Designing a nanobody against a bacterial lysozyme

Target, lysozyme from Bacteria: MANLIEKIKEQLYKDEGKVNHAYKDSLGYLTIGVGRLIDKDKGGRLSDSEIDILLDNDVREKYNDLVKAIPWVTTLSEPRLAVLVNMSFQLGVAGLLKFRNTLTLIQQGRYEEASKRMLSSLWARQTPNRAKKYSKQLLTNEWQ

Starting nanobody: EVQLVESGGGLVQAGGSLRLSCVASGISISRNIMAWYRQPPGNERDWVATIVDDDTFYADSVKGRFTVSRDNAKNTLYLQMNSLEPEDTATYYCWDLYNGIWGQGTLVTVSS

The two are predicted to dock like this:
Amino acid sequence: MANLIEKIKEQLYKDEGKVNHAYKDSLGYLTIGVGRLIDKDKGGRLSDSEIDILLDNDVREKYNDLVKAIPWVTTLSEPRLAVLVNMSFQLGVAGLLKFRNTLTLIQQGRYEEASKRMLSSLWARQTPNRAKKYSKQLLTNEWQ
Amino acid sequence: EVQLVESGGGLVQAGGSLRLSCVASGISISRNIMAWYRQPPGNERDWVATIVDDDTFYADSVKGRFTVSRDNAKNTLYLQMNSLEPEDTATYYCWDLYNGIWGQGTLVTVSS
């Protein structure tokens, strides 16, 4: 059974190609990967388990990128580390790194000052409910 | 179940070397962010080194003296410690960021 599946996959890679982005197939339907239909109007989708795999990969990538850029974040408690990972999910790691003063305060354990400074940012003005939640999580060290 | 087991600690004279090992079970460490921490007697745990993918990062106090590495075939994280100083005396811990798991630690004592 496992050998059969691998042989079928090899044949499908050749017949369908392997495409890392959305494209339209010969019938004009939105497709990705190895012939996977994702066009909602044609009944295409990802399963819940496939979405969870993608999310797991995306979260791990953001953790890795964040740690490579500012390795000291690994010394933070889980709720506080999660604040930075979630912000990097929204802003990108490059966008998070622009919060230089806030990050310095976090590194120093000055969480009250850091939480206040987060709320005075353009990011906080643009997404005030999210900024308030993450600021409180940083301040209290409790999952929000 | 993920477990991390450190070994290789002991008594060493200043200027000497030790190699610490951290054997992981229940997961492959090749995709994980792994780190070494140390806790000097009577003090809090201090970060020592981190490995993510092929990149390594070090605390200023150990740069140039310590090297973190891993052997994926043995599922083992290493810390090579050279030019040891009495200030390096501590219990050394292995840490897996993704699982939030610490090892039980291995004691390193550096005598002057």

The structures here are predicted, and every better-or-worse call comes from scoring those predicted interfaces; nothing was measured in a lab.

1. What happens when I33, in the binder's CDR1, becomes tryptophan? The substitution is I33W, trading a mid-sized greasy side chain for a much larger aromatic one. The starting design is the incumbent, and its placement on the target is too uncertain to say what I33 touches. Prediction: the mutant ranks worse, and the starting design stays. W33 has no dependable placement either, so the contacts cannot explain the loss. Sheer bulk in this loop is a possible cause, but only a guess.

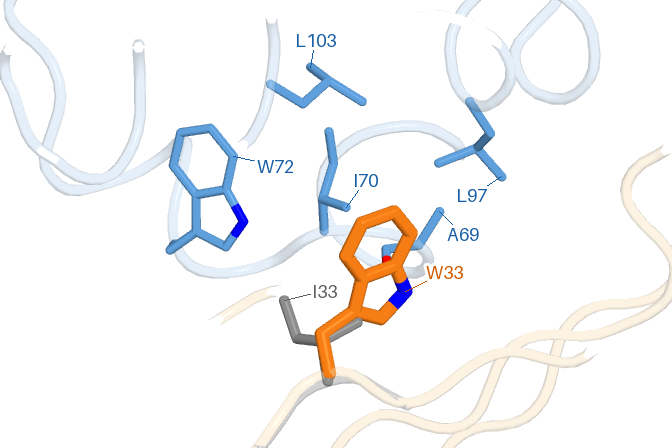
I33W with the old binder laid onto the new pose, showing the old side chain in gray, the new one in orange and target residues A69, I70, W72, L97 and L103 in blue. Dashes in these pictures mark polar contacts in a single prediction; the text counts only contacts that most of the models share.

2. Can the aromatic residue at Y98, in CDR3, be replaced by a positive charge? The mutant carries Y98R, again on the starting design, where the contacts of Y98 are not reliably known. Prediction: Y98R is disfavored by the calculation, and the incumbent is unchanged. The mutant's pose is no clearer than its parent's. Arginine is long and charged where tyrosine offers a ring and a hydroxyl, so losing that ring may matter, though no contact is available to show it.

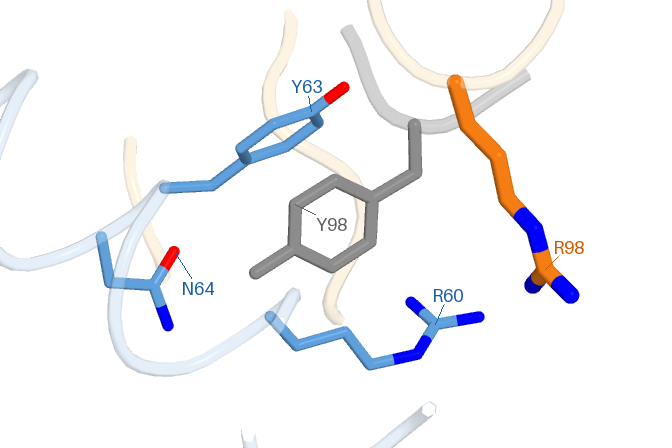
Y98R with target residues R60, Y63 and N64.

3. Does a single added hydroxyl help at F57, in CDR2? F57Y keeps the aromatic ring and makes its tip polar. What F57 touches in the starting design is, once more, unresolved. Prediction: this mutant is expected to be a weaker binder than the incumbent, so F57 stays. Y57 gains no trustworthy contacts. One inference is that the position prefers a fully greasy side chain, but the structures neither support nor exclude it.

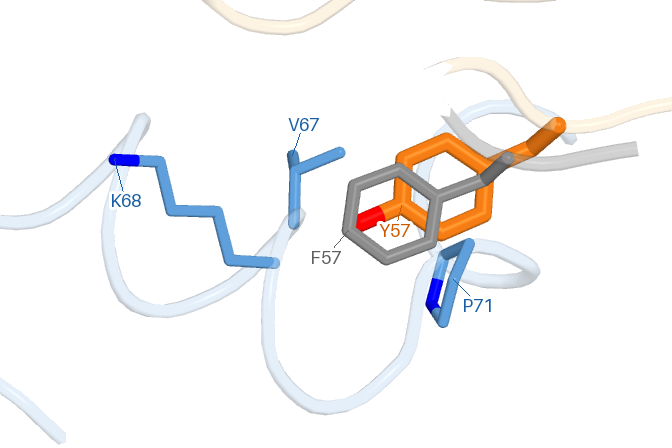
F57Y with target residues V67, K68 and P71.

4. What if two CDR2 residues change together? This mutant combines T50I, which turns a small polar side chain into a greasy one, with D55Q, which removes a negative charge but keeps the residue polar. Neither T50 nor D55 has a dependable contact in the starting design. Prediction: the pair ranks better and becomes the new incumbent, with both substitutions carried forward. I50 now rests against the target's T74, and Q55 lies along the target's K68. Greasy contact at one position and polar contact at the other may both contribute, but the two were made together, so neither can claim the gain.

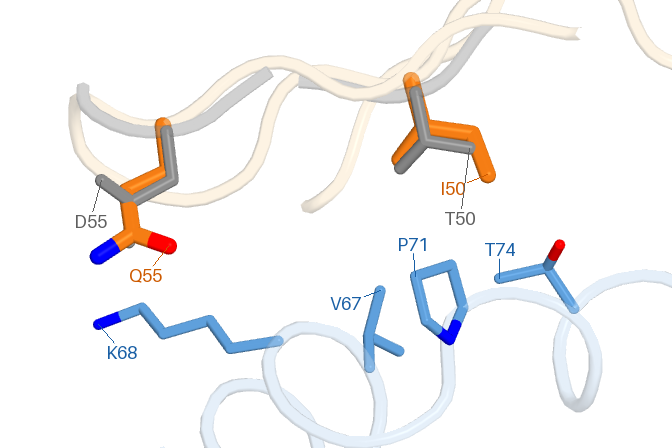
T50I and D55Q with target residues V67, K68, P71 and T74.

5. Is there room for a large aromatic at V52, in the middle of CDR2? In the incumbent, V52 sits against N64 and K68 of the target. The substitution is V52W. Prediction: a large loss; the mutant ranks far worse and is dropped. The model no longer places W52 on the target with any certainty. Valine is compact and tryptophan is not, so the likely reason is that the added bulk does not fit where V52 sat.

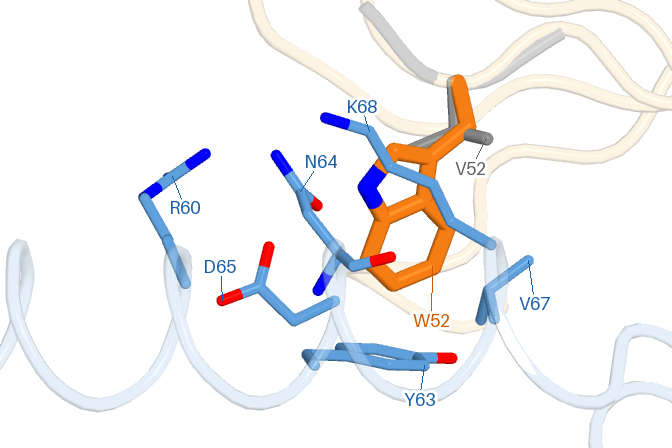
V52W, with the variant laid onto the earlier design's pose, and target residues R60, Y63, N64, D65, V67 and K68.

6. Could a small polar residue do the work of Y98? With the pose now resolved, Y98 is seen lying against the target's R60 and Y63 and hydrogen bonding to its N64. Y98N keeps some hydrogen-bonding ability but removes the ring. Prediction: the mutant is predicted to bind worse, and Y98 remains. N98 has no reliably placed contacts. Asparagine is much smaller and has no aromatic surface, which probably leaves R60 and Y63 poorly covered.

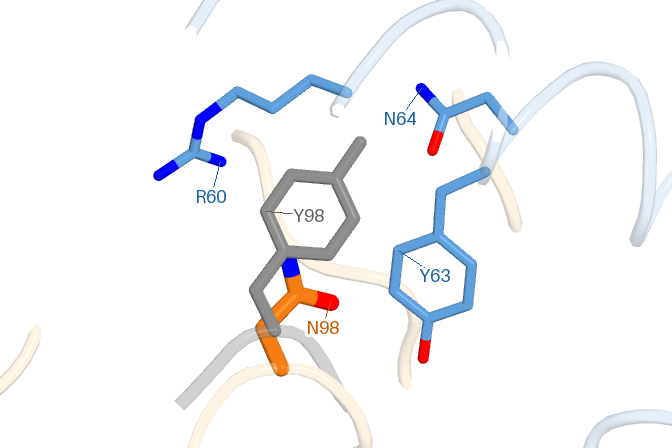
Y98N with target residues R60, Y63 and N64.

7. What does a longer, unbranched side chain do at I33? In the incumbent, I33 of CDR1 touches Y63, N64 and V67 of the target. I33M stays greasy but swaps a branched shape for a more flexible one. Prediction: I33M is favored by the calculation and joins the incumbent. M33 meets the same three target residues, while the binder's Y98 now also lies against N64. The flexible chain may simply settle better among its neighbors, but the near-identical contacts at position 33 explain little by themselves.

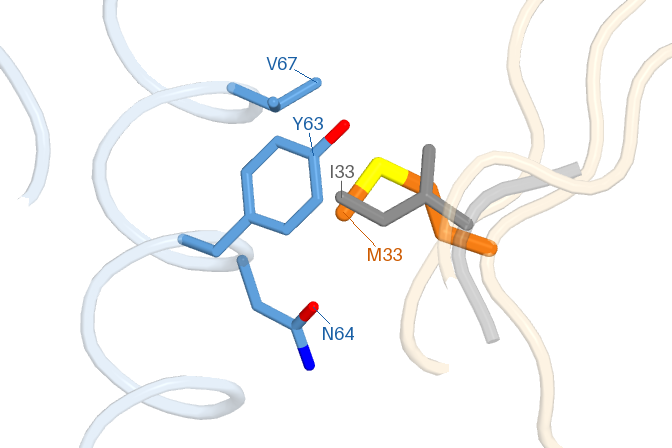
I33M with target residues Y63, N64 and V67.

8. Does the length of the acid at D53 matter? This CDR2 residue hydrogen bonds to the target's N64 and both lies against and forms a salt bridge with its K68. D53E keeps the negative charge and adds a little length. Prediction: the two designs come out about level, so the incumbent keeps D53. E53 retains the hydrogen bond and the salt bridge, losing only the close packing against K68. The preserved charge is the likely reason so little changes.

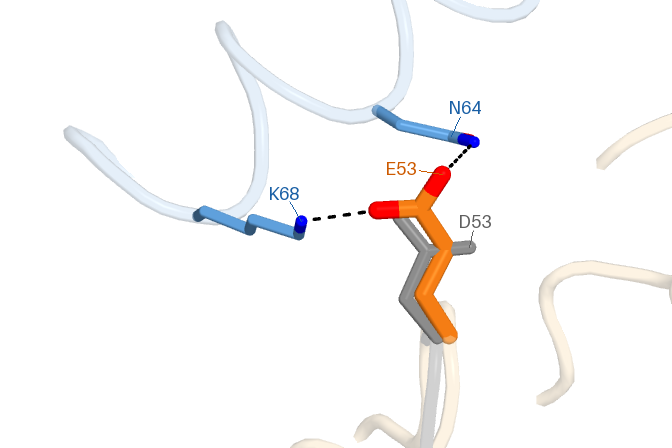
D53E with target residues N64 and K68.

9. Can Q55 be made greasy? Q55, carried in CDR2 since the paired mutant, lies along the target's K68. The substitution Q55V replaces it with a shorter side chain that cannot hydrogen bond. Prediction: Q55V is strongly disfavored, and Q55 is kept. V55 has no dependable contact with the target. A plausible reading is that a charged lysine is better matched by a polar partner than by a small greasy one.

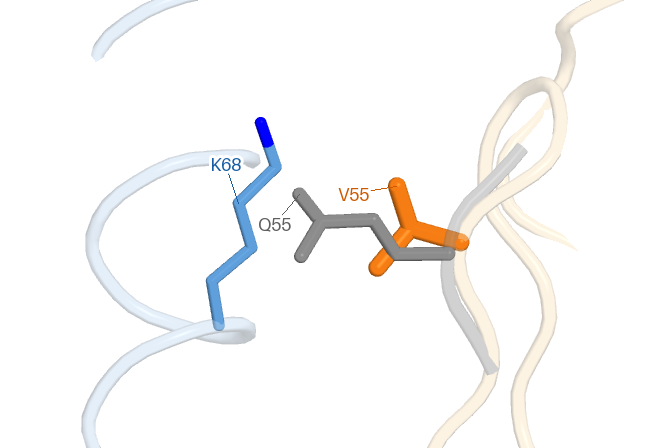
Q55V, with the variant laid onto the earlier design's pose, and target residue K68.

10. What if the charge at D53 is removed altogether? In the incumbent, D53 still bonds to the target's N64 and pairs with its K68. D53L puts a greasy side chain of moderate size in its place. Prediction: this is expected to be a much weaker binder, and the incumbent stands. L53 has no clear contacts in the model. Leucine can neither hydrogen bond through its side chain nor balance a lysine's positive charge, which likely accounts for the drop.

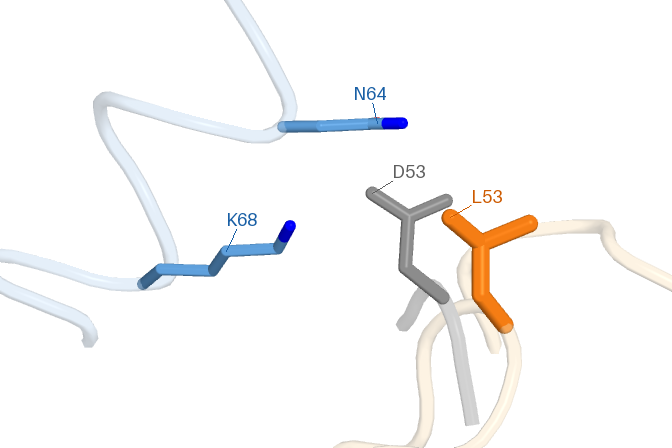
D53L, with the variant laid onto the earlier design's pose, and target residues N64 and K68.

11. Would a flexible greasy side chain serve at Y98? The incumbent's Y98 covers R60, Y63 and N64 of the target and hydrogen bonds to N64. Y98M keeps reasonable length but loses both the ring and the hydroxyl. Prediction: the mutant ranks far worse, and Y98 is retained. M98 still rests against R60, but its contacts with Y63 and N64 are gone. Greasiness alone seems not to replace an aromatic ring that also carries a polar group.

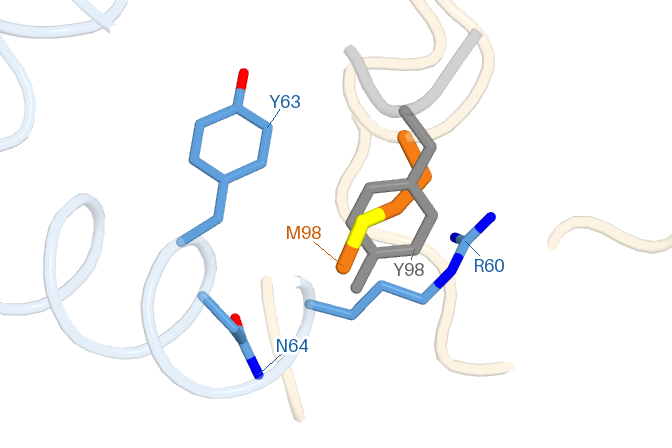
Y98M with target residues R60, Y63 and N64.

12. Does D53L fare differently with a partner? Here it is joined by L97V in CDR3. D53 has the N64 and K68 contacts already described; L97 sits against the target's T74, and its backbone hydrogen bonds to the target's Y63. Prediction: another large predicted loss, with neither substitution kept. Neither L53 nor V97 is placed with confidence. Losing the acid is probably a major part of this, since D53L also ranked far worse alone. What L97V adds cannot be separated.

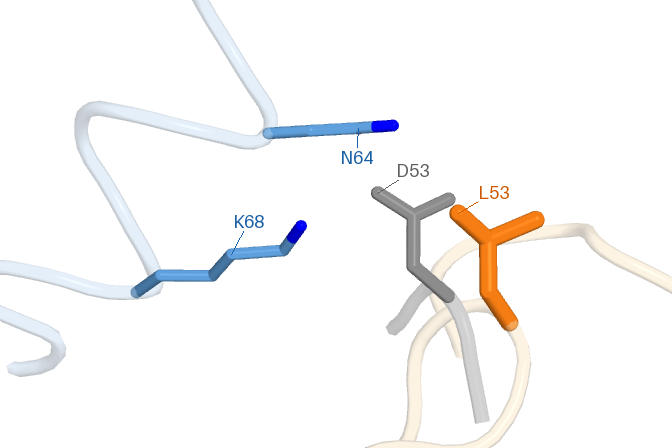
D53L, with the variant laid onto the earlier design's pose, and target residues N64 and K68.

13. Is an aromatic needed at F57? In the incumbent, F57 of CDR2 lies against K68 and P71 of the target. F57L stays greasy but is smaller and has no ring. Prediction: a gain; F57L ranks better and is carried forward. L57 now meets the target's V67 instead. Meanwhile M33 gives up its contact with N64, and I50 its contact with T74, so the contact picture does not fully explain the improvement. A compact greasy side chain beside a valine is at least a sensible match.

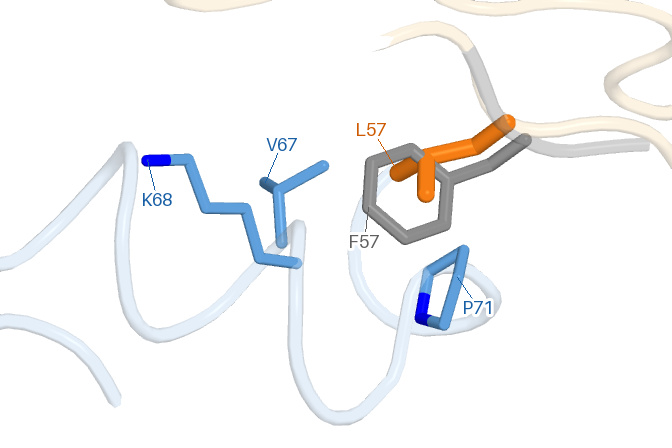
F57L with target residues V67, K68 and P71.

14. What does W95, in CDR3, contribute? For so large a residue, very little: it only grazes the target's T74. W95G removes the side chain entirely. Prediction: the mutant is predicted to bind better and becomes the incumbent. G95 has no lasting contact with the target, so the gain does not come from anything new at this position. Perhaps a bulky side chain doing little work was a burden on the loop, but the contacts do not show this directly.

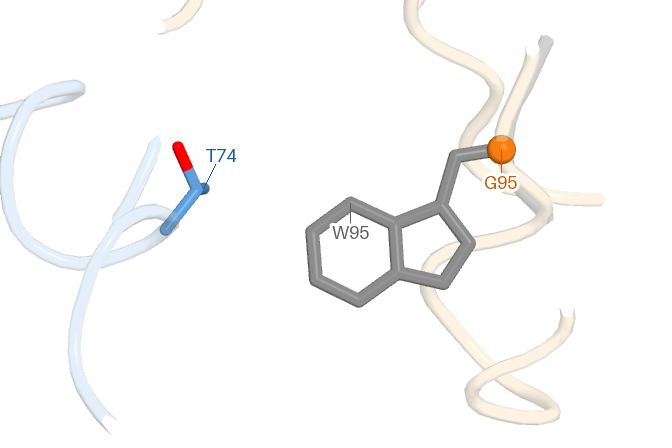
W95G with target residue T74.

15. Can I50 go back to threonine if CDR1 changes too? The mutant pairs I50T with I29L. In the incumbent, I50 rests against the target's V67, while I29 has no lasting contact with the target. Prediction: the pair ranks far worse, and both substitutions are discarded. T50 has only marginal contact with V67, and L29 touches nothing steadily. Threonine is smaller and more polar, a poorer match for valine, so I50T is the likelier culprit, though the pairing prevents certainty.

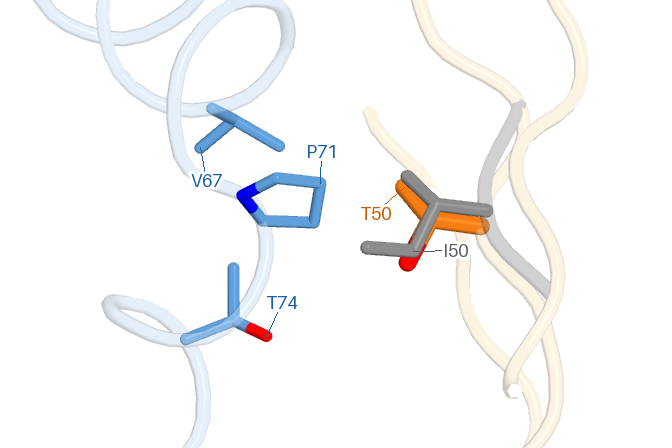
I50T with target residues V67, P71 and T74.

16. How much does the interface depend on the side chain of Y98? In the incumbent it covers R60, Y63 and N64 of the target and hydrogen bonds to N64. Y98G strips it away. Prediction: the calculation strongly disfavors the mutant, and Y98 stays. G98 has only slight contact with R60 and Y63, and none with N64. With no side chain, glycine offers neither a ring nor a hydroxyl, which fits the size of the loss.

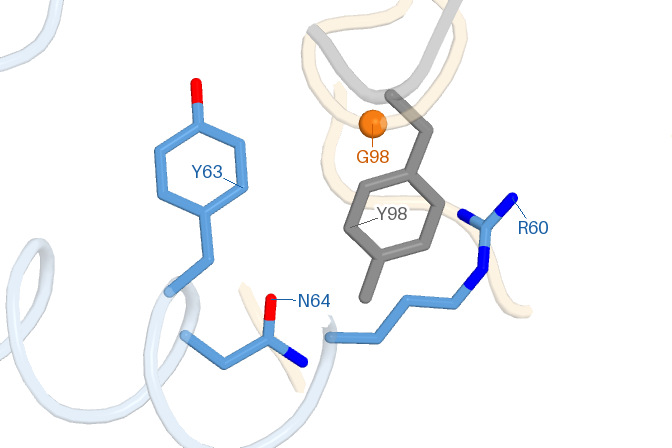
Y98G with target residues R60, Y63 and N64.

The best design overall is therefore the starting nanobody with I33M, T50I, D55Q, F57L and W95G. It ranks far better than the start, and its predicted interface is confident.

Final nanobody: EVQLVESGGGLVQAGGSLRLSCVASGISISRNMMAWYRQPPGNERDWVAIIVDDQTLYADSVKGRFTVSRDNAKNTLYLQMNSLEPEDTATYYCGDLYNGIWGQGTLVTVSS

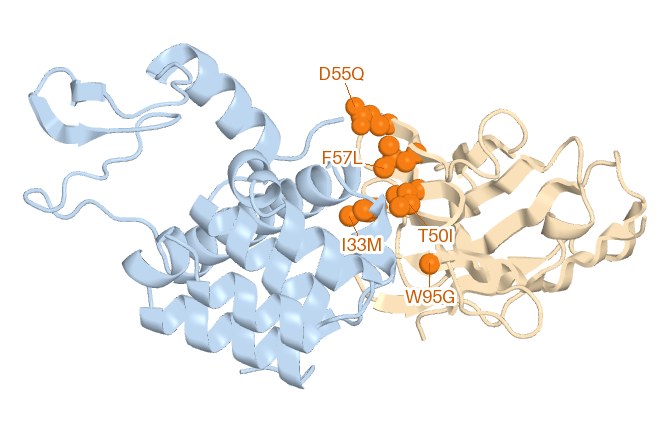
The whole final complex, with the target in pale blue, the binder in pale orange and the side chains that differ from the start as orange spheres.

What this target wants from a binder

The predicted site is a helical surface that mixes greasy patches with polar and positively charged residues, and the predictions favor matching each in kind. At position 98 they favor tyrosine, which covers R60, Y63 and N64 and hydrogen bonds to N64; arginine, asparagine, methionine and glycine all rank worse. At 53 they favor an acid to pair with K68 and bond to N64. Aspartate and glutamate come out level, while leucine is to be avoided.

Around V67, greasy side chains of moderate size are favored: methionine at 33, leucine at 57 and probably isoleucine at 50, though threonine and isoleucine were only ever swapped there alongside another change. Tryptophan at 33 and tyrosine at 57 rank worse, but both were tried before the pose was clear. Position 52 favors compact valine over tryptophan. At 55, glutamine beside K68 is strongly favored over valine; its advantage over aspartate is less certain, because that change came paired with T50I.

Some contacts in the final model went largely untested. The framework residue Y37 hydrogen bonds to T74, W47 lies against P71 and T75, and L97 reaches Y63 through its backbone and T74 through packing. Keeping them is the cautious choice. Finally, size alone earns nothing: at 95, glycine is favored over a tryptophan that hardly met the target.